# A nanobody against an Enterococcus thioredoxin-like protein

The target was a thioredoxin-like fold domain-containing protein from Enterococcus.

Target sequence: MDISVIKGNLVNDFNGIKIGSDSAPKRLIEFINLRCPYCKQWFEESYDTLNTAVAEEKVQRVIKLLDKDKTSLQPGNIMHEYISADPKKTLIQLQQAFEIQATWGNLGLEAVAKYAEETLHFTQQANQNLQIEIRNEAEQANIKFVPTIVLEEHIFDESIDEKTLLAYIAE

Starting nanobody, numbered sequentially rather than by an antibody scheme: QVQLVESGGGLVQVGGSLRLSCVVSGSFSSLSNMGWYRQAPGKRREMVADINYTGRTKYAGSVKGRFTISRDNAKKTSYLQMNNVKPEDTGVYYCRLSGSKTYWGQGTQVTVSS

The two are predicted to dock like this:
């Protein structure tokens, strides 16, 4: 990913699902799509590191579920409508959705919605304005790829190693 | 370099009003959020109000209907109008500017007296 074209100063924490304390000095802003295999990789590989950093109040996670026009990612756009913003539920639902991504990620869009409701027992959220605002923010910042993570001046994707991630958190 | 300077804090009677101001200096994105956070003694810092570049606002439930955030982009200033203040509104109020990086003011004390 060519991060030199990303305008990180146009990204903010107004919108998104917030995990962790408002007292944390840093915001870890994550643009992800639930159908993206690299977003699954990011979520699963960073899970323990980020849970520890959140518990230690070093960061607050700001998860931005980014709707994409790419045909292969459109099933993710539907699943985004079913993720609760309640911090007690968000990470559990993301884990469940990513775990079985291959099952629902190849369904037609109506079938994805049925899967979320009937198999995963998720509840549709009234978040359409939020989804529009997140897309507009990503466009303004020139964020074309998922996952894109913004932590202060650092911009990276799922390929970051744990040592580098820990160093950025500790700065 | 970005600096945030709060003003307008002080002593206010229960049921009274107070207006906080935060002037931002330096180079920052016009798309940044401006916000107000507070920290009461022995408690964590909490969000009070947030306003994005389009003028959309968010409020903590405890202040909704009593506090109003606004911004003046030409003056690089955010305002927190605090009406009908309660003893639980006592604390240090911090101005916040957030984009990819977050900046905090030094804080201004608000004390609600009976």
């Amino acid at each position: 990913m060519d991060i030199s074209v990303i305008k990180g100063n146009l990204v903010n924490d107004f919108n998104g699902i917030k995990i962790g304390s408002d007292s944390a000095p840093k915001r870890l802003i994550e643009f992800i799509n639930l159908r993206c295999p690299y977003c699954k990789q990011w979520f699963e590989e960073s899970y323990d590191t980020l849970n520890t950093a959140v518990a230690e109040e070093k960061v607050q996670r700001v998860i931005k579920l980014l709707d994409k026009d790419k045909t292969s990612l459109q099933p993710g756009n539907i699943m985004h409508e079913y993720i609760s913003a309640d911090p007690k539920k968000t990470l559990i639902q993301l884990q469940q959705a990513f775990e079985i991504q291959a099952t629902w990620g190849n369904l037609g869009l109506e079938a994805v919605a049925k899967y979320a409701e009937e198999t995963l027992h998720f509840t549709q959220q009234a978040n359409q304005n939020l989804q529009i605002e997140i897309r507009n923010e990503a466009e303004q910042a020139n964020i074309k790829f998922v996952p894109t993570i913004v932590l202060e001046e650092h911009i990276f994707d799922e390929s970051i190693d744990e040592k580098t991630l820990l160093a950025y958190i500790a700065e | 370099q970005v600096q945030l300077v709060e003003s307008g804090g002080g002593l206010v009677q229960v049921g009274g009003s107070l207006r906080l101001s935060c002037v931002v200096s330096g180079s920052f994105s016009s798309l940044s959020n401006m916000g107000w956070y507070r920290q009461a003694p022995g408690k964590r810092r909490e969000m009070v109000a947030d306003i994005n570049y389009t003028g959309r606002t968010k409020y903590a439930g405890s202040v909704k209907g009593r506090f109003t955030i606004s911004r003046d982009n030409a003056k690089k200033t955010s305002y927190l109008q605090m009406n009908n203040v309660k003893p639980e509104d006592t604390g240090v109020y911090y101005c916040r500017l957030s984009g990819s990086k977050t900046y905090w003011g030094q804080g201004t004390q608000v004390t609600v007296s009976s």

All structures and binding effects here are computed estimates, and none has been tested experimentally.

## 1. Positions 56 and 58

This mutant changed R to I at position 56 and K to M at position 58, in the binder's CDR2. Both original residues lay against target F14; R56 also formed a salt bridge with target E133, and K58 hydrogen-bonded to the F14 backbone. Together, the mutations were predicted to impair binding severely. No reliable pose emerged. Hydrophobic side chains could cover an aromatic ring, but probably could not replace the polar bonds around it.

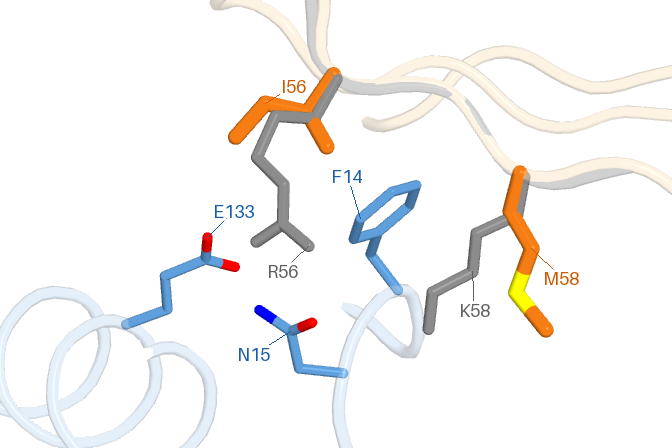
R to I at 56 and K to M at 58, overlaid on the earlier pose near target F14, N15 and E133, with old side chains gray, new ones orange and target residues blue. Here and below, any dashes link polar atoms that lie close in one sampled model; the description keeps to bonds found in a majority of the models.

## 2. Positions 52 and 96

The mutations were N to I at position 52 in CDR2 and R to Y at position 96 in CDR3. N52 rested on target F14, while R96 paired with target D13 despite the nearby positive charge of target R27. Predicted engagement fell far below that of the working design, the best so far. The complex could not be modeled confidently. Losing the salt bridge was a plausible cause, though either mutation could have contributed.

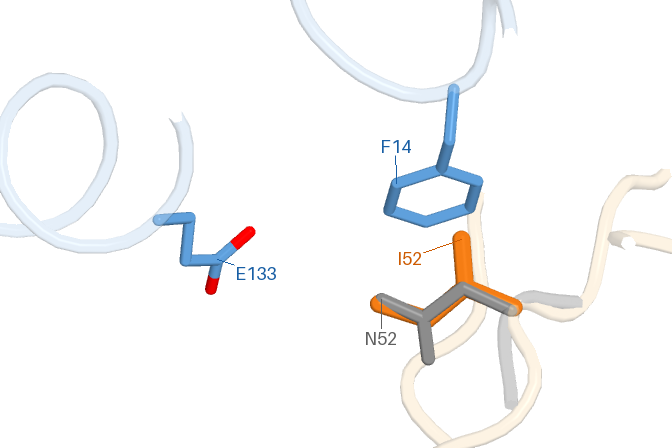
N to I at 52, overlaid on the earlier pose beside target F14 and E133.

## 3. Positions 31 and 58

Here L to F at position 31 in CDR1 accompanied K to N at position 58. L31 had touched target L10, and K58 had reached the ring and backbone of F14. This mutant was expected to bind much more weakly than the working design. Its placement was uncertain. Asparagine may have been too short to stand in for lysine, but the pairing left the cause open.

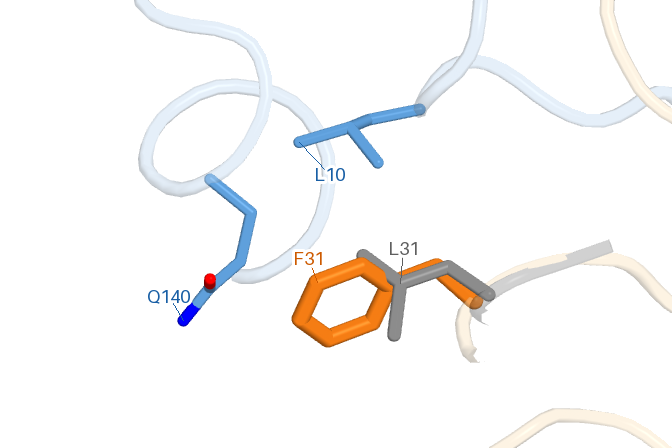
L to F at 31, with target L10 and Q140.

## 4. Positions 100 and 101

In CDR3, the mutations were S to K at position 100 and K to Q at position 101. S100 made backbone-to-backbone hydrogen bonds with target V11 and E152, and K101 grazed E152. The pair greatly impaired predicted binding and gave no dependable pose. Backbone bonds require close approach, which a long lysine at 100 may have hindered.

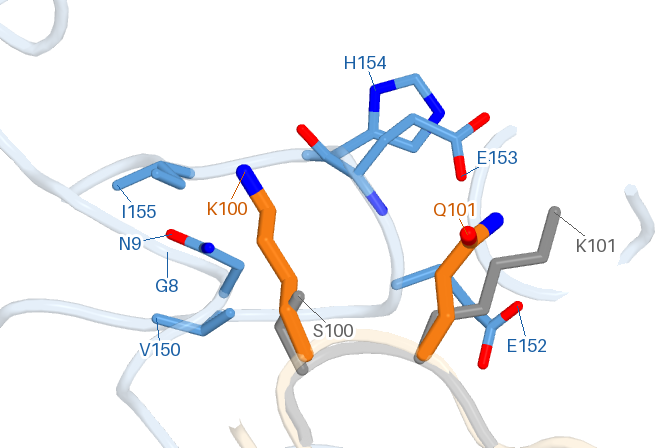
S to K at 100 and K to Q at 101, overlaid on the earlier pose near target G8, N9, V150 and E152.

## 5. Positions 29 and 56

This mutant combined S to L at position 29 in CDR1 with R to L at position 56. S29 sat against target N9, and R56 contacted F14 and E133. Modeled engagement was reduced relative to the working design, with no trustworthy pose. Both leucines put nonpolar groups beside polar target residues, a possible mismatch at either site.

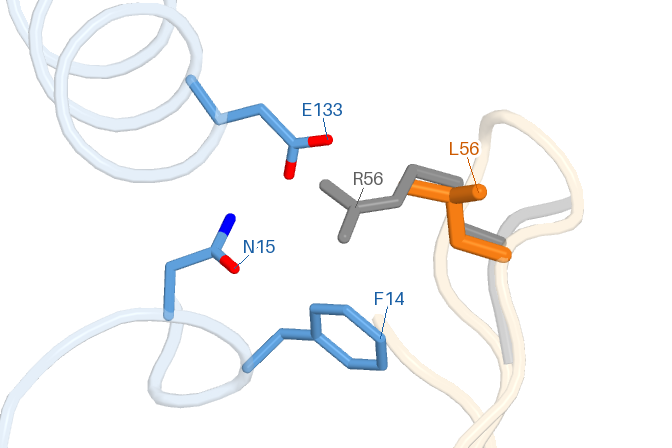
R to L at 56, with target F14, N15 and E133.

## 6. Position 96

The single mutation R to H at position 96 replaced the arginine that bridged to target D13 near R27. The mutant was expected to bind far more weakly, and the model settled on no convincing pose. Histidine is shorter and mostly neutral, so the salt bridge probably mattered more than any repulsion from R27.

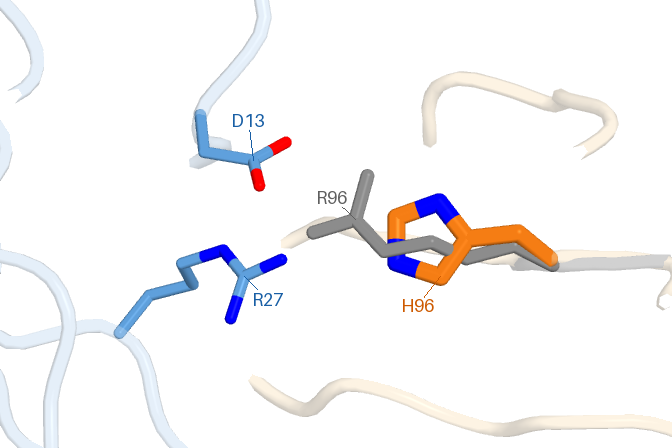
R to H at 96, overlaid on the earlier pose beside target D13 and R27.

## 7. Position 102

The mutation was T to D at position 102, where the CDR3 threonine only brushed target P25, R27 and E152. It was predicted to impair binding severely. No pose was reliable enough to read contacts from, but a new negative charge near E152 may have been repelled.

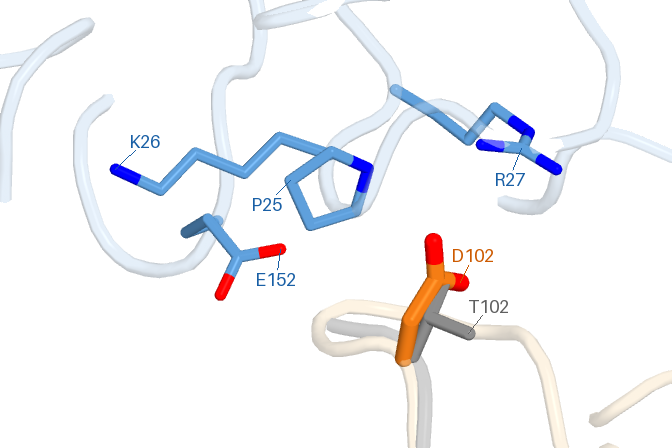
T to D at 102, overlaid on the earlier pose among target P25, K26, R27 and E152.

## 8. Position 102

Next came T to S at position 102, removing a methyl group from the residue that skimmed P25, R27 and E152. Predicted engagement improved, and this mutant became the working design. S102 had no persistent target contact, but binder S100 now nestled against E152. The smaller, neutral side chain may have let CDR3 settle closer.

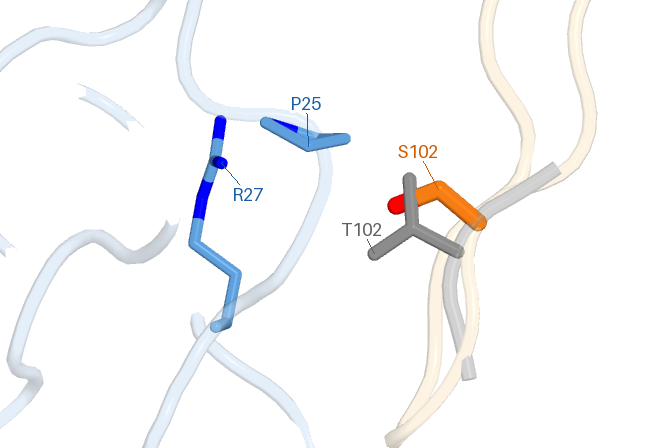
T to S at 102, with target P25 and R27.

## 9. Position 33

This mutant carried N to D at position 33 in CDR1. N33 lay against target N12 and F14 and hydrogen-bonded to D13. Binding was expected to be much weaker than in the working design. D33 kept the packing and gained a bond to the F14 backbone, but the bond to D13 disappeared, as did binder S100's packing on E152. Swapping a hydrogen-bond donor for a negative charge beside D13 was the likely problem.

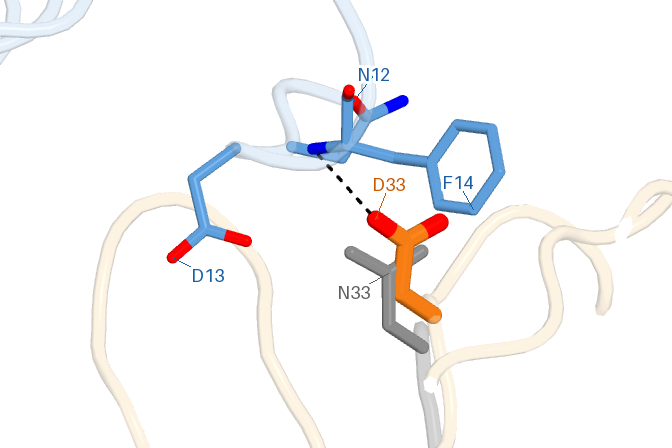
N to D at 33, with target N12, D13 and F14.

## 10. Positions 50 and 56

The CDR2 mutations were D to M at position 50 and R to N at position 56. Both old residues touched target F14; D50 sat near the like-charged D13, and R56 bridged to E133. The pair improved predicted binding and was carried forward.

M50 packed against D13 and F14, while N56 stayed on F14 without the salt bridge. New hydrogen bonds linked binder N33 to target N12 and binder K58 to target N15. Relief of charge repulsion may have helped, and the E133 salt bridge appeared dispensable.

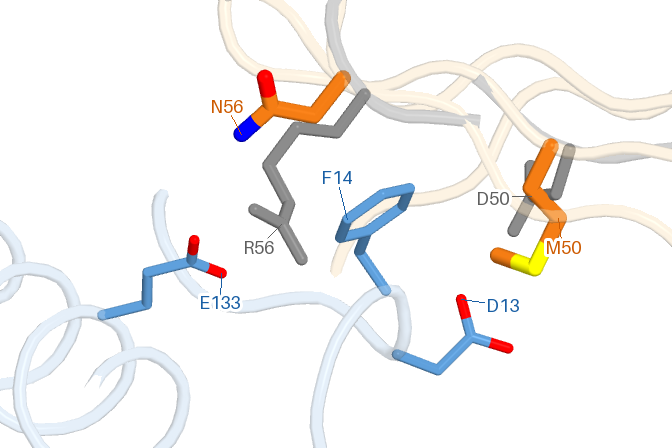
D to M at 50 and R to N at 56, with target D13, F14 and E133.

## 11. Positions 50 and 100

This mutant paired M to D at position 50 with S to N at position 100. M50 covered target D13 and F14, and S100 bonded to the backbones of V11 and E152. Computed engagement was comparable to that of the working design, which was retained. D50 again faced D13, and K58 lost its bond to N15. N100 preserved the backbone bonds and also reached target G8, so opposing effects may have canceled.

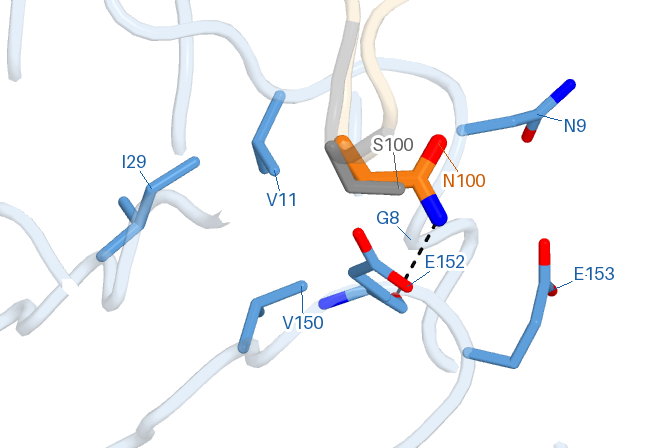
S to N at 100, with target G8, V11 and E152 among its neighbors.

## 12. Position 50

Here M to D at position 50 stood alone, replacing the methionine on D13 and F14. The mutant was expected to bind more weakly than the working design. The like-charge pairing returned, and the bonds from binder N33 to N12 and K58 to N15 were lost, although binder L31 gained a backbone bond to N12. Methionine thus seemed preferable in this setting, and N100 had probably offset its loss in mutant 11.

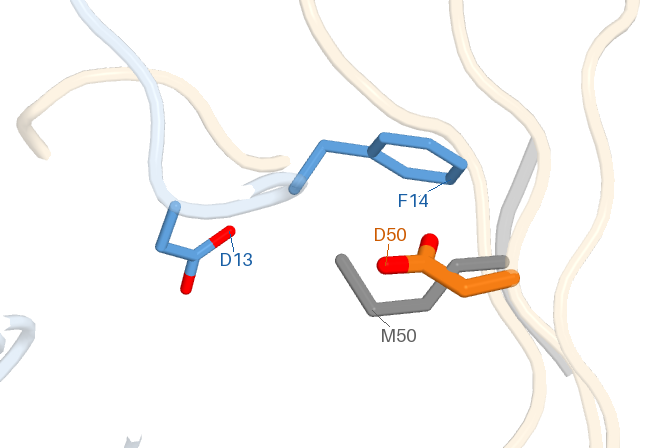
M to D at 50, with target D13 and F14.

## 13. Positions 98 and 100

The CDR3 mutations were S to R at position 98 and S to Y at position 100. S98 hydrogen-bonded to target D13, and S100 held the backbones of V11 and E152. Together they sharply impaired predicted binding. R98 only glanced off target residues including V11, I29 and V150, while Y100 lay on N9 without the former backbone bonds. Binder N33 also lost contact with F14. The added bulk probably displaced the loop.

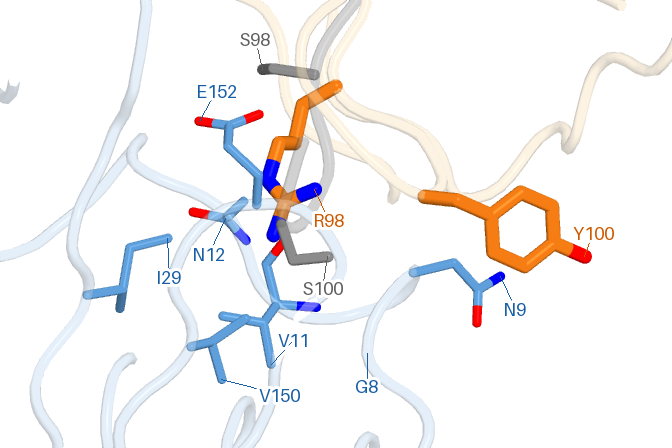
S to R at 98 and S to Y at 100, with the earlier binder overlaid on the new pose near target N9, V11, I29, V150 and E152.

## 14. Positions 33 and 101

This mutant changed N to H at position 33 and K to F at position 101. N33 hydrogen-bonded to target N12 and D13, and K101 leaned on E152. Modeled engagement dropped far below that of the working design. H33 touched N12 and F14 but made neither hydrogen bond, and F101 lay against the acidic E152 and E153. Both sites had lost a suitable polar partner, so either could have been responsible.

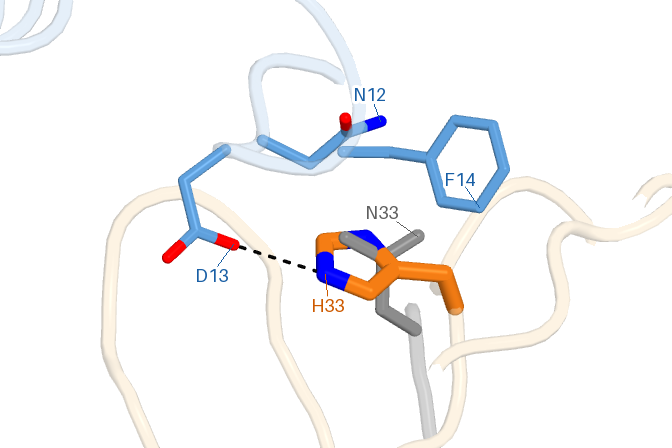
N to H at 33, with target N12, D13 and F14.

## 15. Positions 56 and 98

The mutations were N to Y at position 56, which rested on target F14, and S to R at position 98, which bonded to D13. Far weaker binding was expected of this mutant, and no credible pose was found. Its shared R98 with mutant 13 suggested crowding there, although arginine was never tested alone.

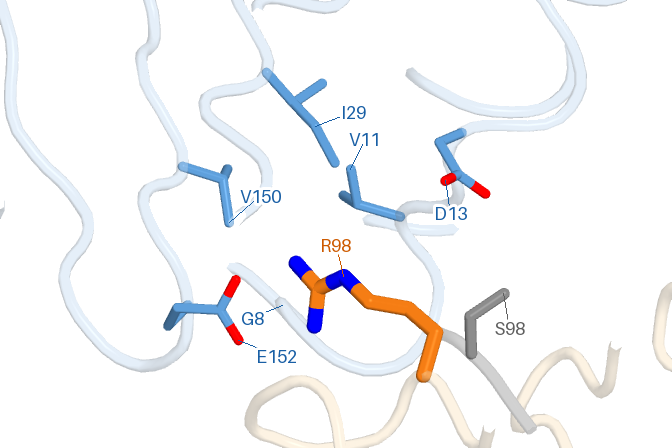
S to R at 98, with target V11, D13, I29, V150 and E152 among its neighbors.

## 16. Positions 50 and 98

Here M to D at position 50 accompanied S to G at position 98. M50 packed on target D13 and F14, and S98 hydrogen-bonded to D13. The combination improved predicted binding and became the working design.

D50 again sat near D13, and G98 made only slight contact with it. Binder N33 left N12 to pack against D13 and bond to its backbone, binder L31 reached target Q140, and K58 lost its bond to N15. Because D50 alone had been unfavorable, the gain pointed to glycine, whose small size and flexibility may have allowed a closer fit around D13.

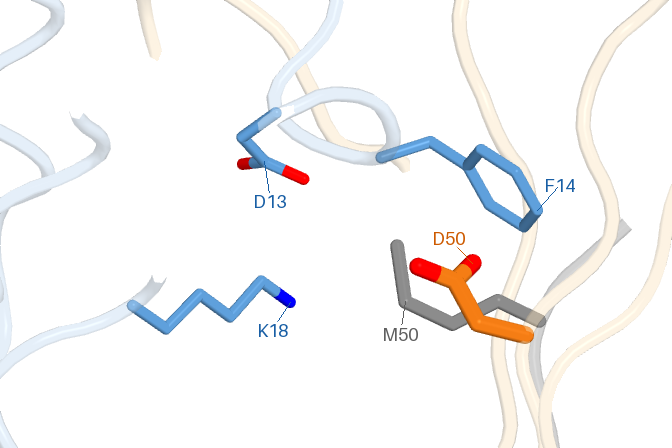
M to D at 50, with target D13, F14 and K18.

## 17. Positions 31 and 101

This mutant combined L to F at position 31 with K to R at position 101. L31 touched target L10 and Q140, while K101 just reached E152 and E153. Predicted engagement was on par with the working design, which was kept. F31 made the same contacts as leucine, and R101 formed salt bridges with both glutamates. The contacts did not explain why this brought no net gain.

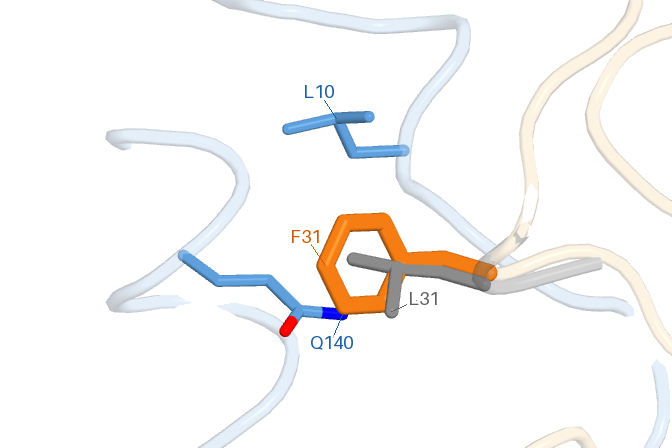
L to F at 31, with target L10 and Q140.

## The resulting design

Mutant 16 was the best overall, with a confidently modeled interface and far better predicted binding than the starting nanobody. It retained T to S at position 102, R to N at position 56 and S to G at position 98, while position 50 had returned to aspartate.

Final sequence: QVQLVESGGGLVQVGGSLRLSCVVSGSFSSLSNMGWYRQAPGKRREMVADINYTGNTKYAGSVKGRFTISRDNAKKTSYLQMNNVKPEDTGVYYCRLGGSKSYWGQGTQVTVSS

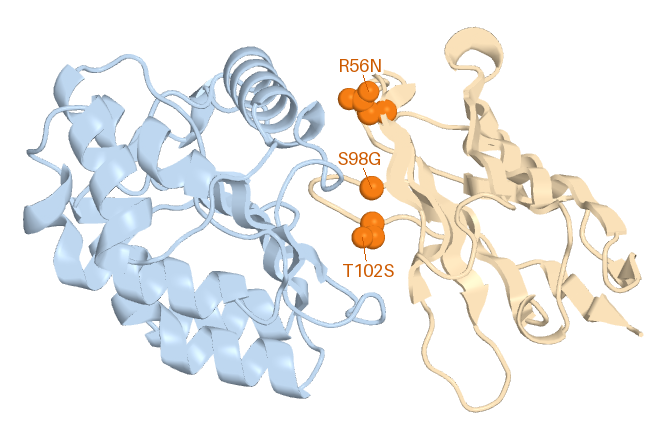
The final complex, with the target pale blue, the binder pale orange and side chains that differ from the start as orange spheres.

## What the target favored

The predictions favored a close, polar fit around the target loop containing D13 and F14. D13 was best served by an arginine salt bridge from binder position 96, a neutral hydrogen-bonding asparagine at 33, and the backbone of G99. Binder N33, D50, N52, N56 and K58 surrounded F14, with K58 bonding to its backbone and N56 to target E133. Methionine was preferred at 50 while serine occupied 98, but was never tried alongside G98.

In CDR3, the models favored glycine at 98, serine at 102, and serine or asparagine at 100, keeping the backbone close to target E152. Position 101 accommodated lysine or arginine, and position 31 leucine or phenylalanine against target L10 and Q140. Binder framework residues Y37, R44, R45 and M47 contacted target D22, S23 and E57, but were never varied.

The clearest changes to avoid, by prediction, were aspartate at 33 or 102 and loss of arginine at 96. Long or bulky residues at 98 and 100, hydrophobic ones at 56, and replacements for K58 also fared poorly, though only in paired mutations.